Substitutions in a minibinder designed against a bacterial NUDIX hydrolase

The target was a bacterial NUDIX hydrolase: MTARKKFCYDYPRPAVTVDIVVLTREEKPRVLLIRRKQDPFAGKWAIPGGFVNMDEDLESAARRELQEETGVQAGQLEQLHTFGDPNRDPRGRTISVAYITRVDADQVQPKAADDAAEVGWHSLSRPPALAFDHAKILACARQRLQEKEKTGS

The starting design was a 73-residue minibinder: MKYIQFDQKEVKKDPELREEYRKYSAYWILYNYYEGLLTKEEALEFLKSVGIEDPEEYFAKTDEIEVYNYFFN

This is the structural model for those sequences.
């Protein structure tokens, strides 16, 4: 079967993406961000992620995208939230399934690769300006951490 | 309604496909504007984000009828 360059549909079909919030286990967590190489938002910081392929499940897509853009191999992935505002992605109708994971910063060496021009650790509480609706995704992550600290203690 | 999903790896390799994707993105942005989901300021910022060099000119040259025909015809 020859891979097609684009697919046209007569019915509404949102695309699905994944985004992976990688946080350090430090008392003041840092988040792993990439600087986007391509439009939209070229040059802006973003949560690592991308489109889900037709032949992979969501968790596999999350692991693949994270590894491809940053070289990081995720341990346990937890689904954080799904973001589906019709206007969230200028490329078209997309729904993003966000994942969250924790890492020890000393145990990973992120390297920008593939679609990322740069990768780095940033403050979770005061992140840079972000592409897409990724500020909302990080706010959700902060709330998740606060809830776990209150209930998981 | 016509929905197109572009293979992202192919878009990177193929300038013609990349231009087609830019047009689709721009029309999707304007569609959201005409549906009341984006303000004009937000639409202009998104047009710039997808590589439209002069968003005001693009907005002026691409009317509501043209956008709807693109998706529904």
């Amino acid at each position: 079967m020859t891979a097609r360059k684009k697919f046209c549909y007569d019915y509404p079909r949102p695309a699905v993406t994944v985004d992976i919030v990688v946080l350090t286990r430090e008392e003041k967590p840092r988040v792993l961000l990439i600087r986007r190489k391509q439009d939209p938002f070229a040059g802006k910081w973003a949560i690592p992620g991308g489109f889900v392929n037709m032949d992979e499940d969501l968790e596999s897509a999350a692991r693949r995208e994270l590894q491809e853009e940053t070289g990081v191999q995720a341990g346990q992935l937890e689904q954080l939230h799904t973001f589906g505002d019709p206007n969230r992605d200028p490329r078209g109708r997309t729904i993003s399934v966000a994942y969250i994971t924790r890492v020890d910063a000393d145990q990973v060496q992120p390297k920008a690769a593939d679609d990322a021009a740069e990768v780095g650790w940033h403050s979770l509480s005061r992140p840079p300006a972000l592409a897409f609706d990724h500020a909302k995704i990080l706010a959700c992550a902060r709330q998740r951490l606060q809830e776990k600290e209150k209930t998981g203690s | 309604m016509k929905y197109i999903q572009f293979d992202q790896k192919e878009v990177k390799k193929d300038p013609e496909l990349r231009e087609e994707y830019r047009k689709y993105s721009a029309y999707w942005i304007l569609y959201n504007y005409y549906e009341g989901l984006l303000t004009k300021e937000e639409a202009l910022e998104f047009l710039k984000s997808v590589g439209i060099e002069d968003p005001e000119e693009y907005f002026a040259k691409t009317d509501e009828i043209e956008v709807y025909n693109y998706f529904f015809n």

All structures and binding outcomes below were computed predictions, and none was measured experimentally.

The first mutant combined I4W, F6T and D14L. In the binder's strand, Ile4 lay against target Lys6 and Cys8, and Phe6 against target Lys6, while loop residue Asp14 formed a salt bridge with target Lys5. The mutant ranked far lower than the starting design, which remained the parent sequence. It could not be placed reliably on the target, so no contacts explained the drop.

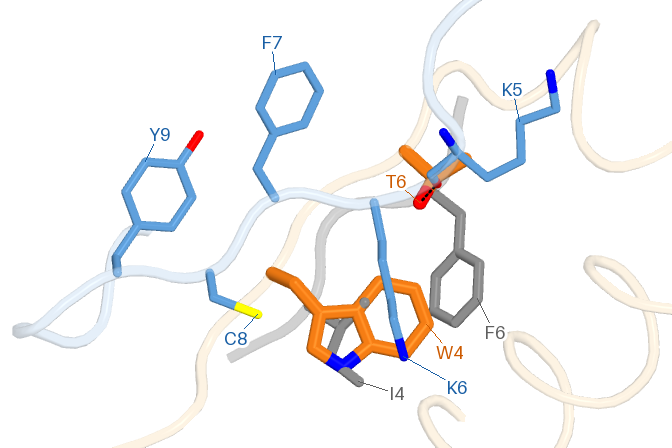
I4W and F6T near target Lys5 to Tyr9, with old side chains in gray, new ones in orange and target residues in blue. Each close-up shows one of several predicted models, with close polar atoms joined by dashes; only those that persist from model to model count as bonds in the text.

Y3M replaced a strand tyrosine that shared a backbone hydrogen bond with target Tyr9 and rested against target Pro12. The ranking was essentially unchanged, and Tyr3 was kept. Methionine preserved these interactions, suggesting that they did not require an aromatic ring.

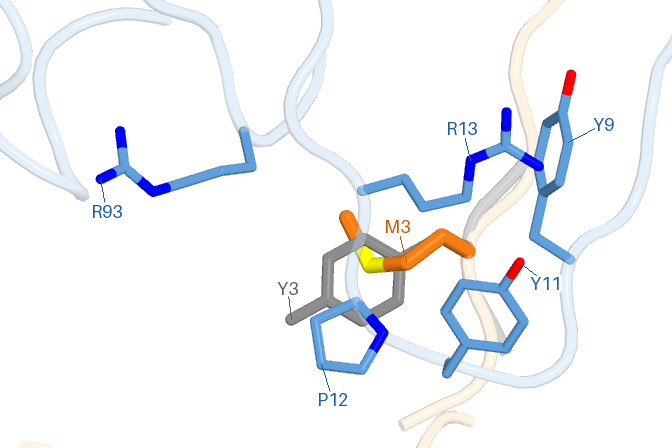
Y3M beside target Tyr9, Pro12 and Arg13.

L38S shortened a binder loop residue that contacted target Asn87. This mutant ranked higher and became the parent sequence. Serine still met Asn87, and binder Phe46 gained contact with target Arg88. A small polar side chain may have let this target loop settle closer to Phe46.

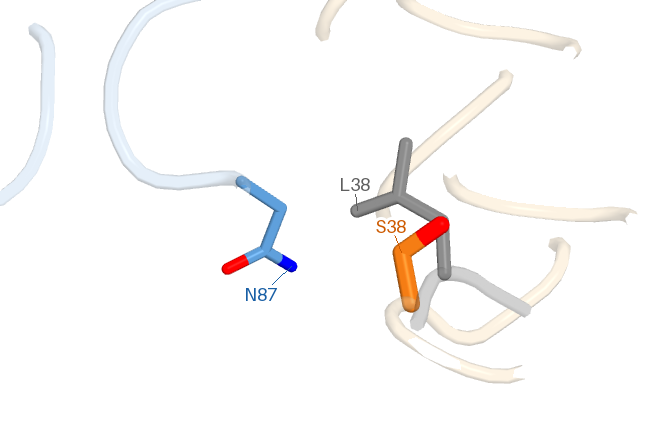
L38S beside target Asn87.

W28Y and E42Q were introduced together. Trp28, in the binder's second helix, hydrogen-bonded to the backbone of target Asp89 and covered target Pro90, Gly92 and Arg93, whereas Glu42, in the third helix, only grazed target Asn87. The pair ranked higher and was carried forward. Tyr28 lay against Gly92 and Arg93 and hydrogen-bonded to the Arg93 backbone, while Gln42 remained peripheral. Binder Asn32 traded packing for a hydrogen bond with target Asn87, binder Phe46 also reached Asn87, and binder Leu37 lost its contacts with target Pro86 and Asn87. The smaller ring may have fitted this loop better, although neither substitution was tested alone.

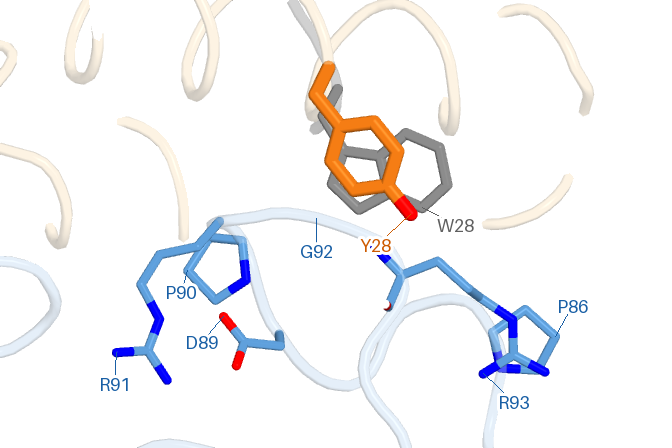
W28Y with target Pro86 and Asp89 to Arg93.

V50I enlarged a third-helix residue that touched target Pro90. It ranked higher and entered the parent sequence. Isoleucine kept that contact and also reached target Pro40, so its extra carbon probably filled nonpolar space between the prolines.

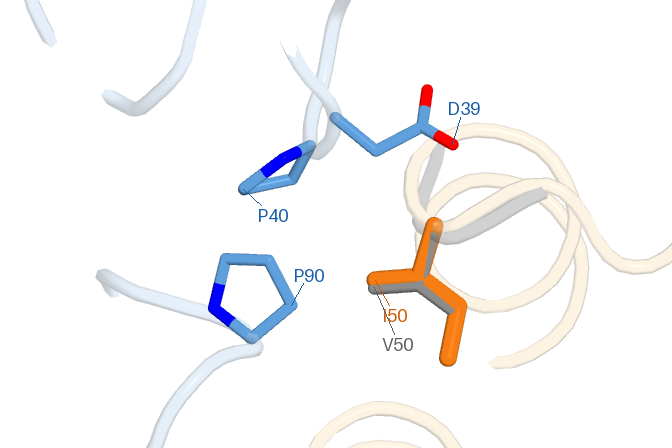
V50I with target Asp39, Pro40 and Pro90.

I65E placed a charge in the binder's fifth helix, where isoleucine made no lasting contact with the target. The mutant ranked about level with the parent sequence and was not adopted. Glutamate likewise did not engage the target, which probably explained the indifference, although binder Lys12 gained contact with target Gln38.

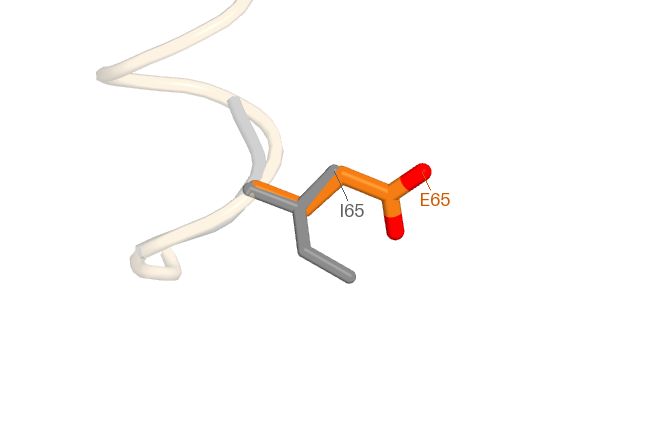
I65E, with no target residue near enough to be drawn.

The next mutant carried F6L, D7E and E10K. Binder Phe6 touched target Lys6, while Asp7, just past the strand, and Glu10, in the first helix, lay against target Lys5, with Asp7 also pairing with its backbone. Ranking far lower, this mutant was discarded. Leu6 still met Lys6, but Glu7 lost the backbone pairing and contacted target Phe7, and Lys10 hydrogen-bonded to the backbone of target Arg4. Binder Ile4 lost target Cys8, and binder Lys12 its salt bridge with target Asp114. Disturbed pairing and added positive charge beside a basic target segment were plausible, but inseparable, causes.

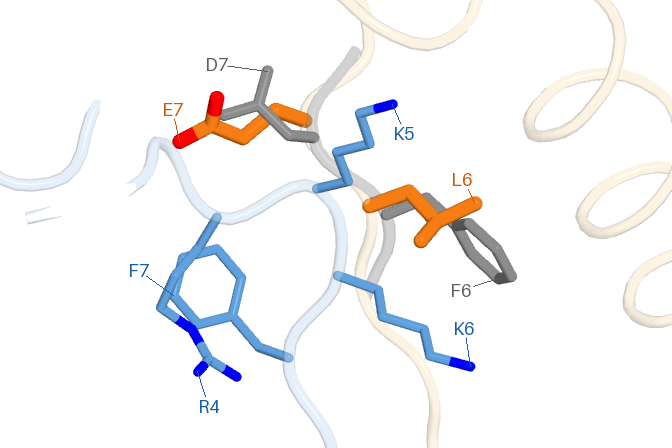
D7E and F6L alongside target Arg4 to Phe7.

Y3F was combined with D14V. Binder Tyr3 paired with the backbone of target Tyr9 and touched target Pro12 and Arg13, and binder Asp14 formed its salt bridge with target Lys5. The combination ranked lower and was not kept. Phe3 retained the pairing and Pro12 but lost Arg13, Val14 scarcely reached Lys5, and the bridge from binder Lys12 to target Asp114 disappeared. Since methionine had been tolerated at position 3, removal of the acid seemed the likelier cause, though it was not isolated.

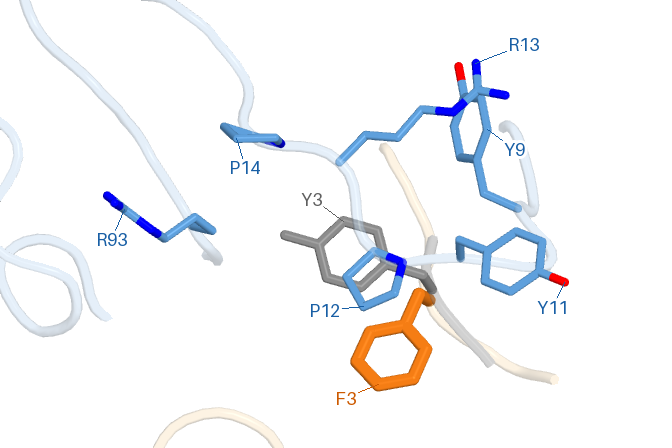
Y3F with target Tyr9, Pro12, Arg13 and Arg93.

Y21M, Y58F and I65E came next. Tyr21, in the binder's second helix, rested against target Arg91, while Tyr58, in the fourth, and Ile65 had no persistent target partner. This mutant ranked higher, and all three substitutions joined the parent sequence. Met21 still met Arg91, and Phe58 and Glu65 stayed outside the interface. Binder Gln8 gained a hydrogen bond to Arg91, and binder Tyr3 gained packing against target Tyr9. Conversely, binder Lys9 approached the like-charged target Arg64, binder Lys12 lost target Asp114, and binder Tyr28 lost packing with target Arg93 and a hydrogen bond to the target Pro86 backbone. Flexible methionine may have made Arg91 more accessible to Gln8, but no single substitution could be credited.

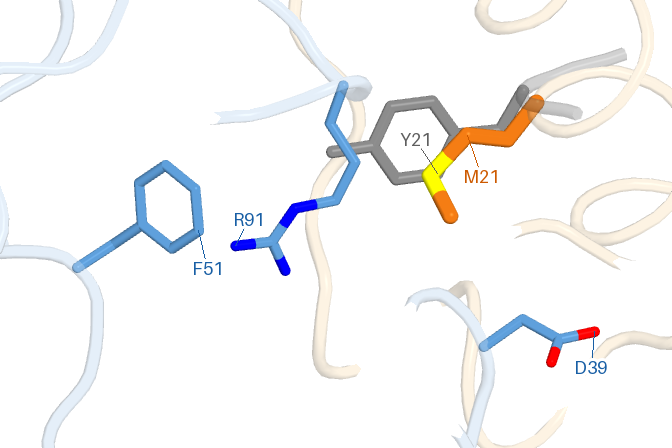
Y21M with target Asp39, Phe51 and Arg91.

S38L restored the original leucine where serine now only brushed target Asn87. The reversion ranked lower, so Ser38 stayed. Leucine pressed against Asn87, and the backbone of binder Leu37 hydrogen-bonded to that residue, but binder Asn32 lost its own hydrogen bond to it and binder Phe46 lost target Arg88. Together with L38S, this suggested that bulk here displaced more useful neighbouring interactions.

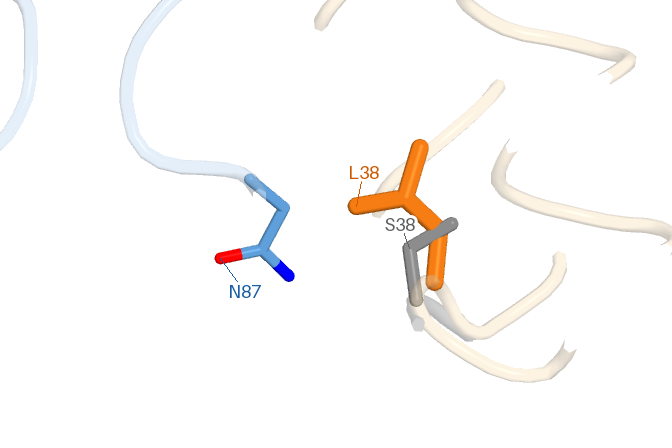
S38L next to target Asn87.

D7W and S38T altered the binder aspartate that paired with target Lys5 and the serine at the edge of target Asn87. The result ranked far lower and was set aside. No dependable bound arrangement was predicted. A bulky ring at the end of the strand might have disrupted pairing, but a contribution from threonine could not be excluded.

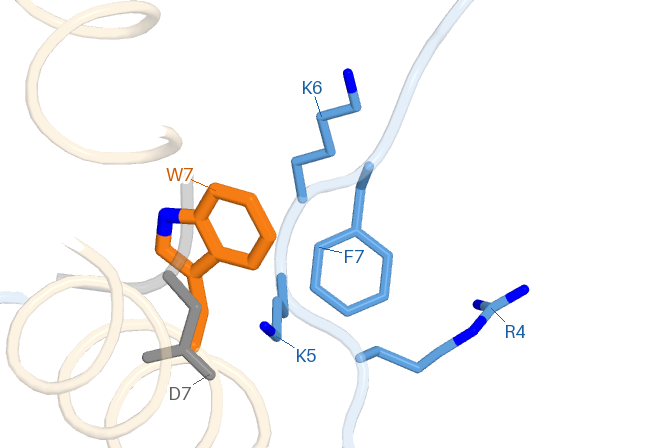
D7W superimposed on the parent's pose, near target Arg4 to Phe7.

G51Y added a large side chain to a binder loop glycine that had only marginal contact with target Asp39. It ranked far lower, and glycine was retained. Tyrosine contacted target Asp39 and Ala42 and hydrogen-bonded to the Ala42 backbone, yet binder Ile50 lost target Pro90 and binder Gln8 lost its hydrogen bond to target Arg91. The ring, or the loss of glycine's backbone freedom, probably shifted the binder away from that loop.

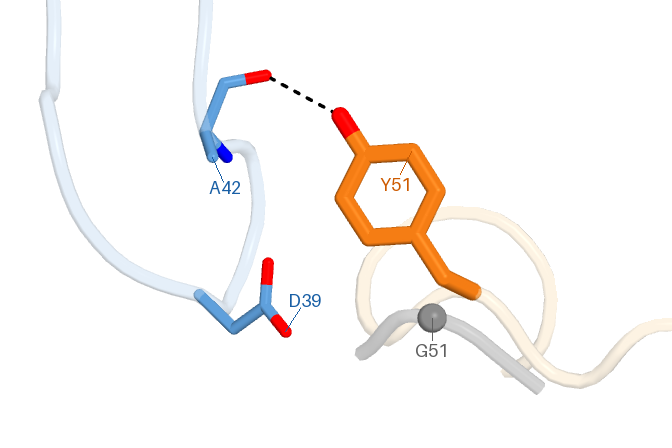
G51Y with target Asp39 and Ala42.

I4M, F6E and D14Y revisited binder Ile4, which touched target Lys6 and Cys8, binder Phe6, which touched target Lys6, and binder Asp14, which bridged to target Lys5. This set ranked far lower and was dropped. Met4 and Glu6 contacted Lys6, but the Cys8 contact and the Lys5 bridge were gone, and Tyr14 merely skimmed target Thr2. Binder Met1 and Tyr3 lost backbone pairing with target Asp10 and Tyr9, respectively. New contacts, including those of binder Leu17 and Glu20 with target Arg4, apparently did not compensate for a loosened strand.

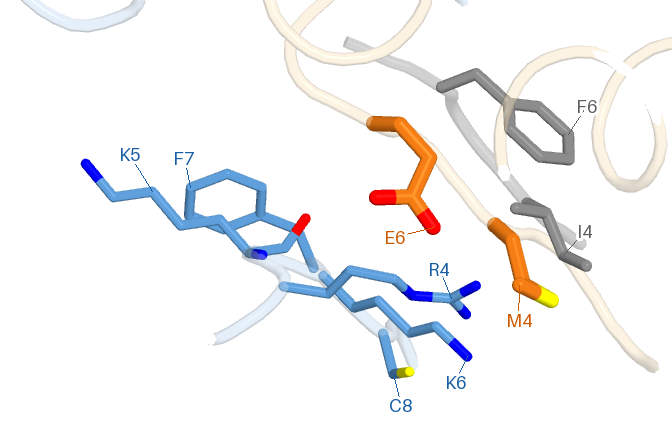
I4M and F6E alongside target Arg4 to Cys8.

Another mutant combined D7Y, E20D and S49K. Binder Asp7 paired with target Lys5, Glu20 in the binder's second helix formed a salt bridge with target Lys6, and Ser49 in its third helix met target Phe41 through packing and a backbone hydrogen bond. The mutant ranked far lower, leaving the parent sequence in place. Its position on the target was too uncertain to show which change mattered.

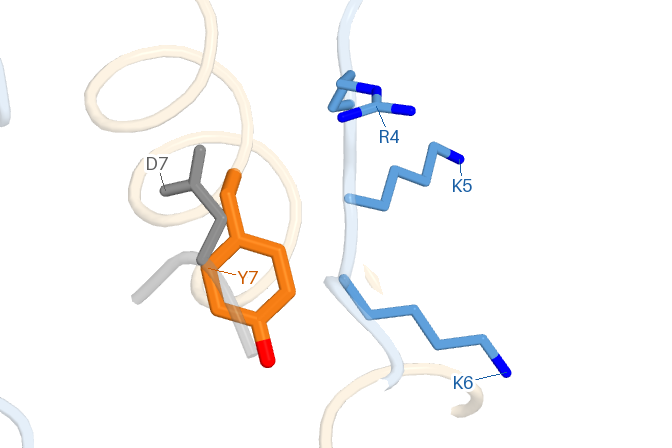
D7Y overlaid on the parent's pose, near target Arg4, Lys5 and Lys6.

Q5Y, S38L and F46L were then applied together. In the binder's strand, Gln5 paired with target Phe7, touched target Tyr9 and hydrogen-bonded to the target Arg13 backbone. Binder Ser38 grazed target Asn87, and binder Phe46, in the third helix, nestled among target Phe41, Asn87, Arg88 and Pro90. The mutant ranked far lower and was not retained. Tyr5 kept the pairing and reached target Ala15 but lost the Arg13 bond, Leu38 again met Asn87, and Leu46 made only glancing contacts. Losing the ring at position 46 probably left a gap, although S38L was already unfavorable alone.

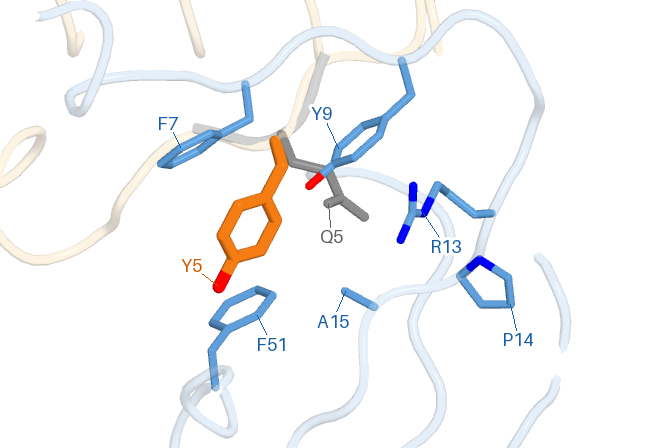
Q5Y with target Phe7, Tyr9, Arg13 and Ala15.

F6S removed the binder ring that lay against target Lys6. The substitution ranked lower, and Phe6 was kept. Serine made only faint contact with target Lys5 and Lys6, binder Met1 lost target Asp10 and Pro12, and binder Tyr3 lost its packing with target Tyr9. Phenylalanine probably steadied the strand by covering the lysine's hydrocarbon stem.

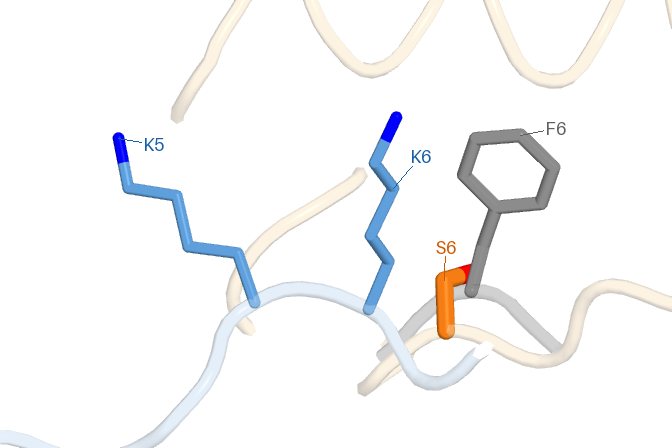
F6S beside target Lys5 and Lys6.

E20W replaced the binder glutamate that both rested against target Lys6 and formed a salt bridge with it. This mutant ranked far lower and was not adopted. Tryptophan maintained contact but could not pair with the charge. Binder Met1 again lost target Asp10 and Pro12, and binder Tyr3 its packing with target Tyr9, suggesting that the bridge helped hold this target segment against the strand.

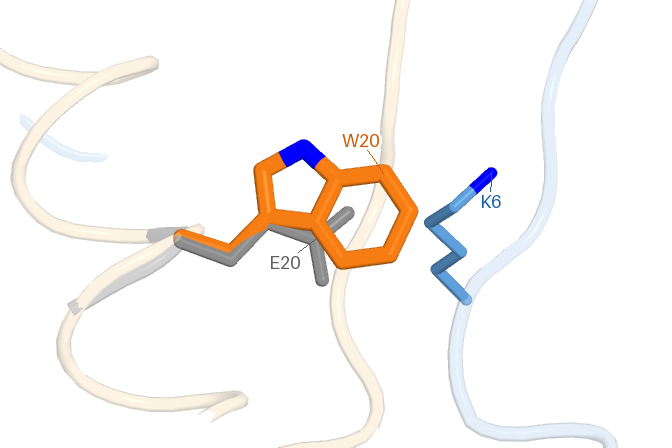
E20W beside target Lys6.

The best design was the mutant that added Y21M, Y58F and I65E to L38S, W28Y, E42Q and V50I. It ranked far higher than the starting design, and its interface was predicted with confidence.

Its sequence was: MKYIQFDQKEVKKDPELREEMRKYSAYYILYNYYEGLSTKEQALEFLKSIGIEDPEEFFAKTDEEEVYNYFFN

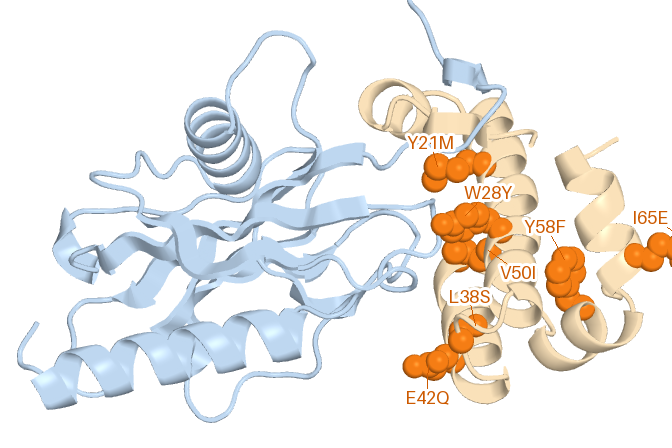
The final complex, with the target in pale blue, the binder in pale orange and side chains that differ from the start as orange spheres.

Overall, the predictions favored backbone pairing of binder residues 1, 3, 5 and 7 with target Asp10, Tyr9, Phe7 and Lys5. Target Lys6 was best served by a large nonpolar side chain at binder position 6 and glutamate at position 20. Binder Ile4, Gln5 and the acids Asp7, Glu10 and Asp14 also appeared worth keeping, although they were changed only in combinations.

Around target Pro86 to Arg93 and the nearby Pro40 and Phe41, the predictions favored a small serine at binder position 38 and nonpolar isoleucine at position 50. Combined mutants also supported aromatic Tyr28 and Phe46 and flexible Met21 in the binder. The changes to avoid were removing acids near target Lys5 and Lys6, shrinking binder Phe6, and adding bulk at binder positions 38 or 51, where new contacts came at the expense of existing ones.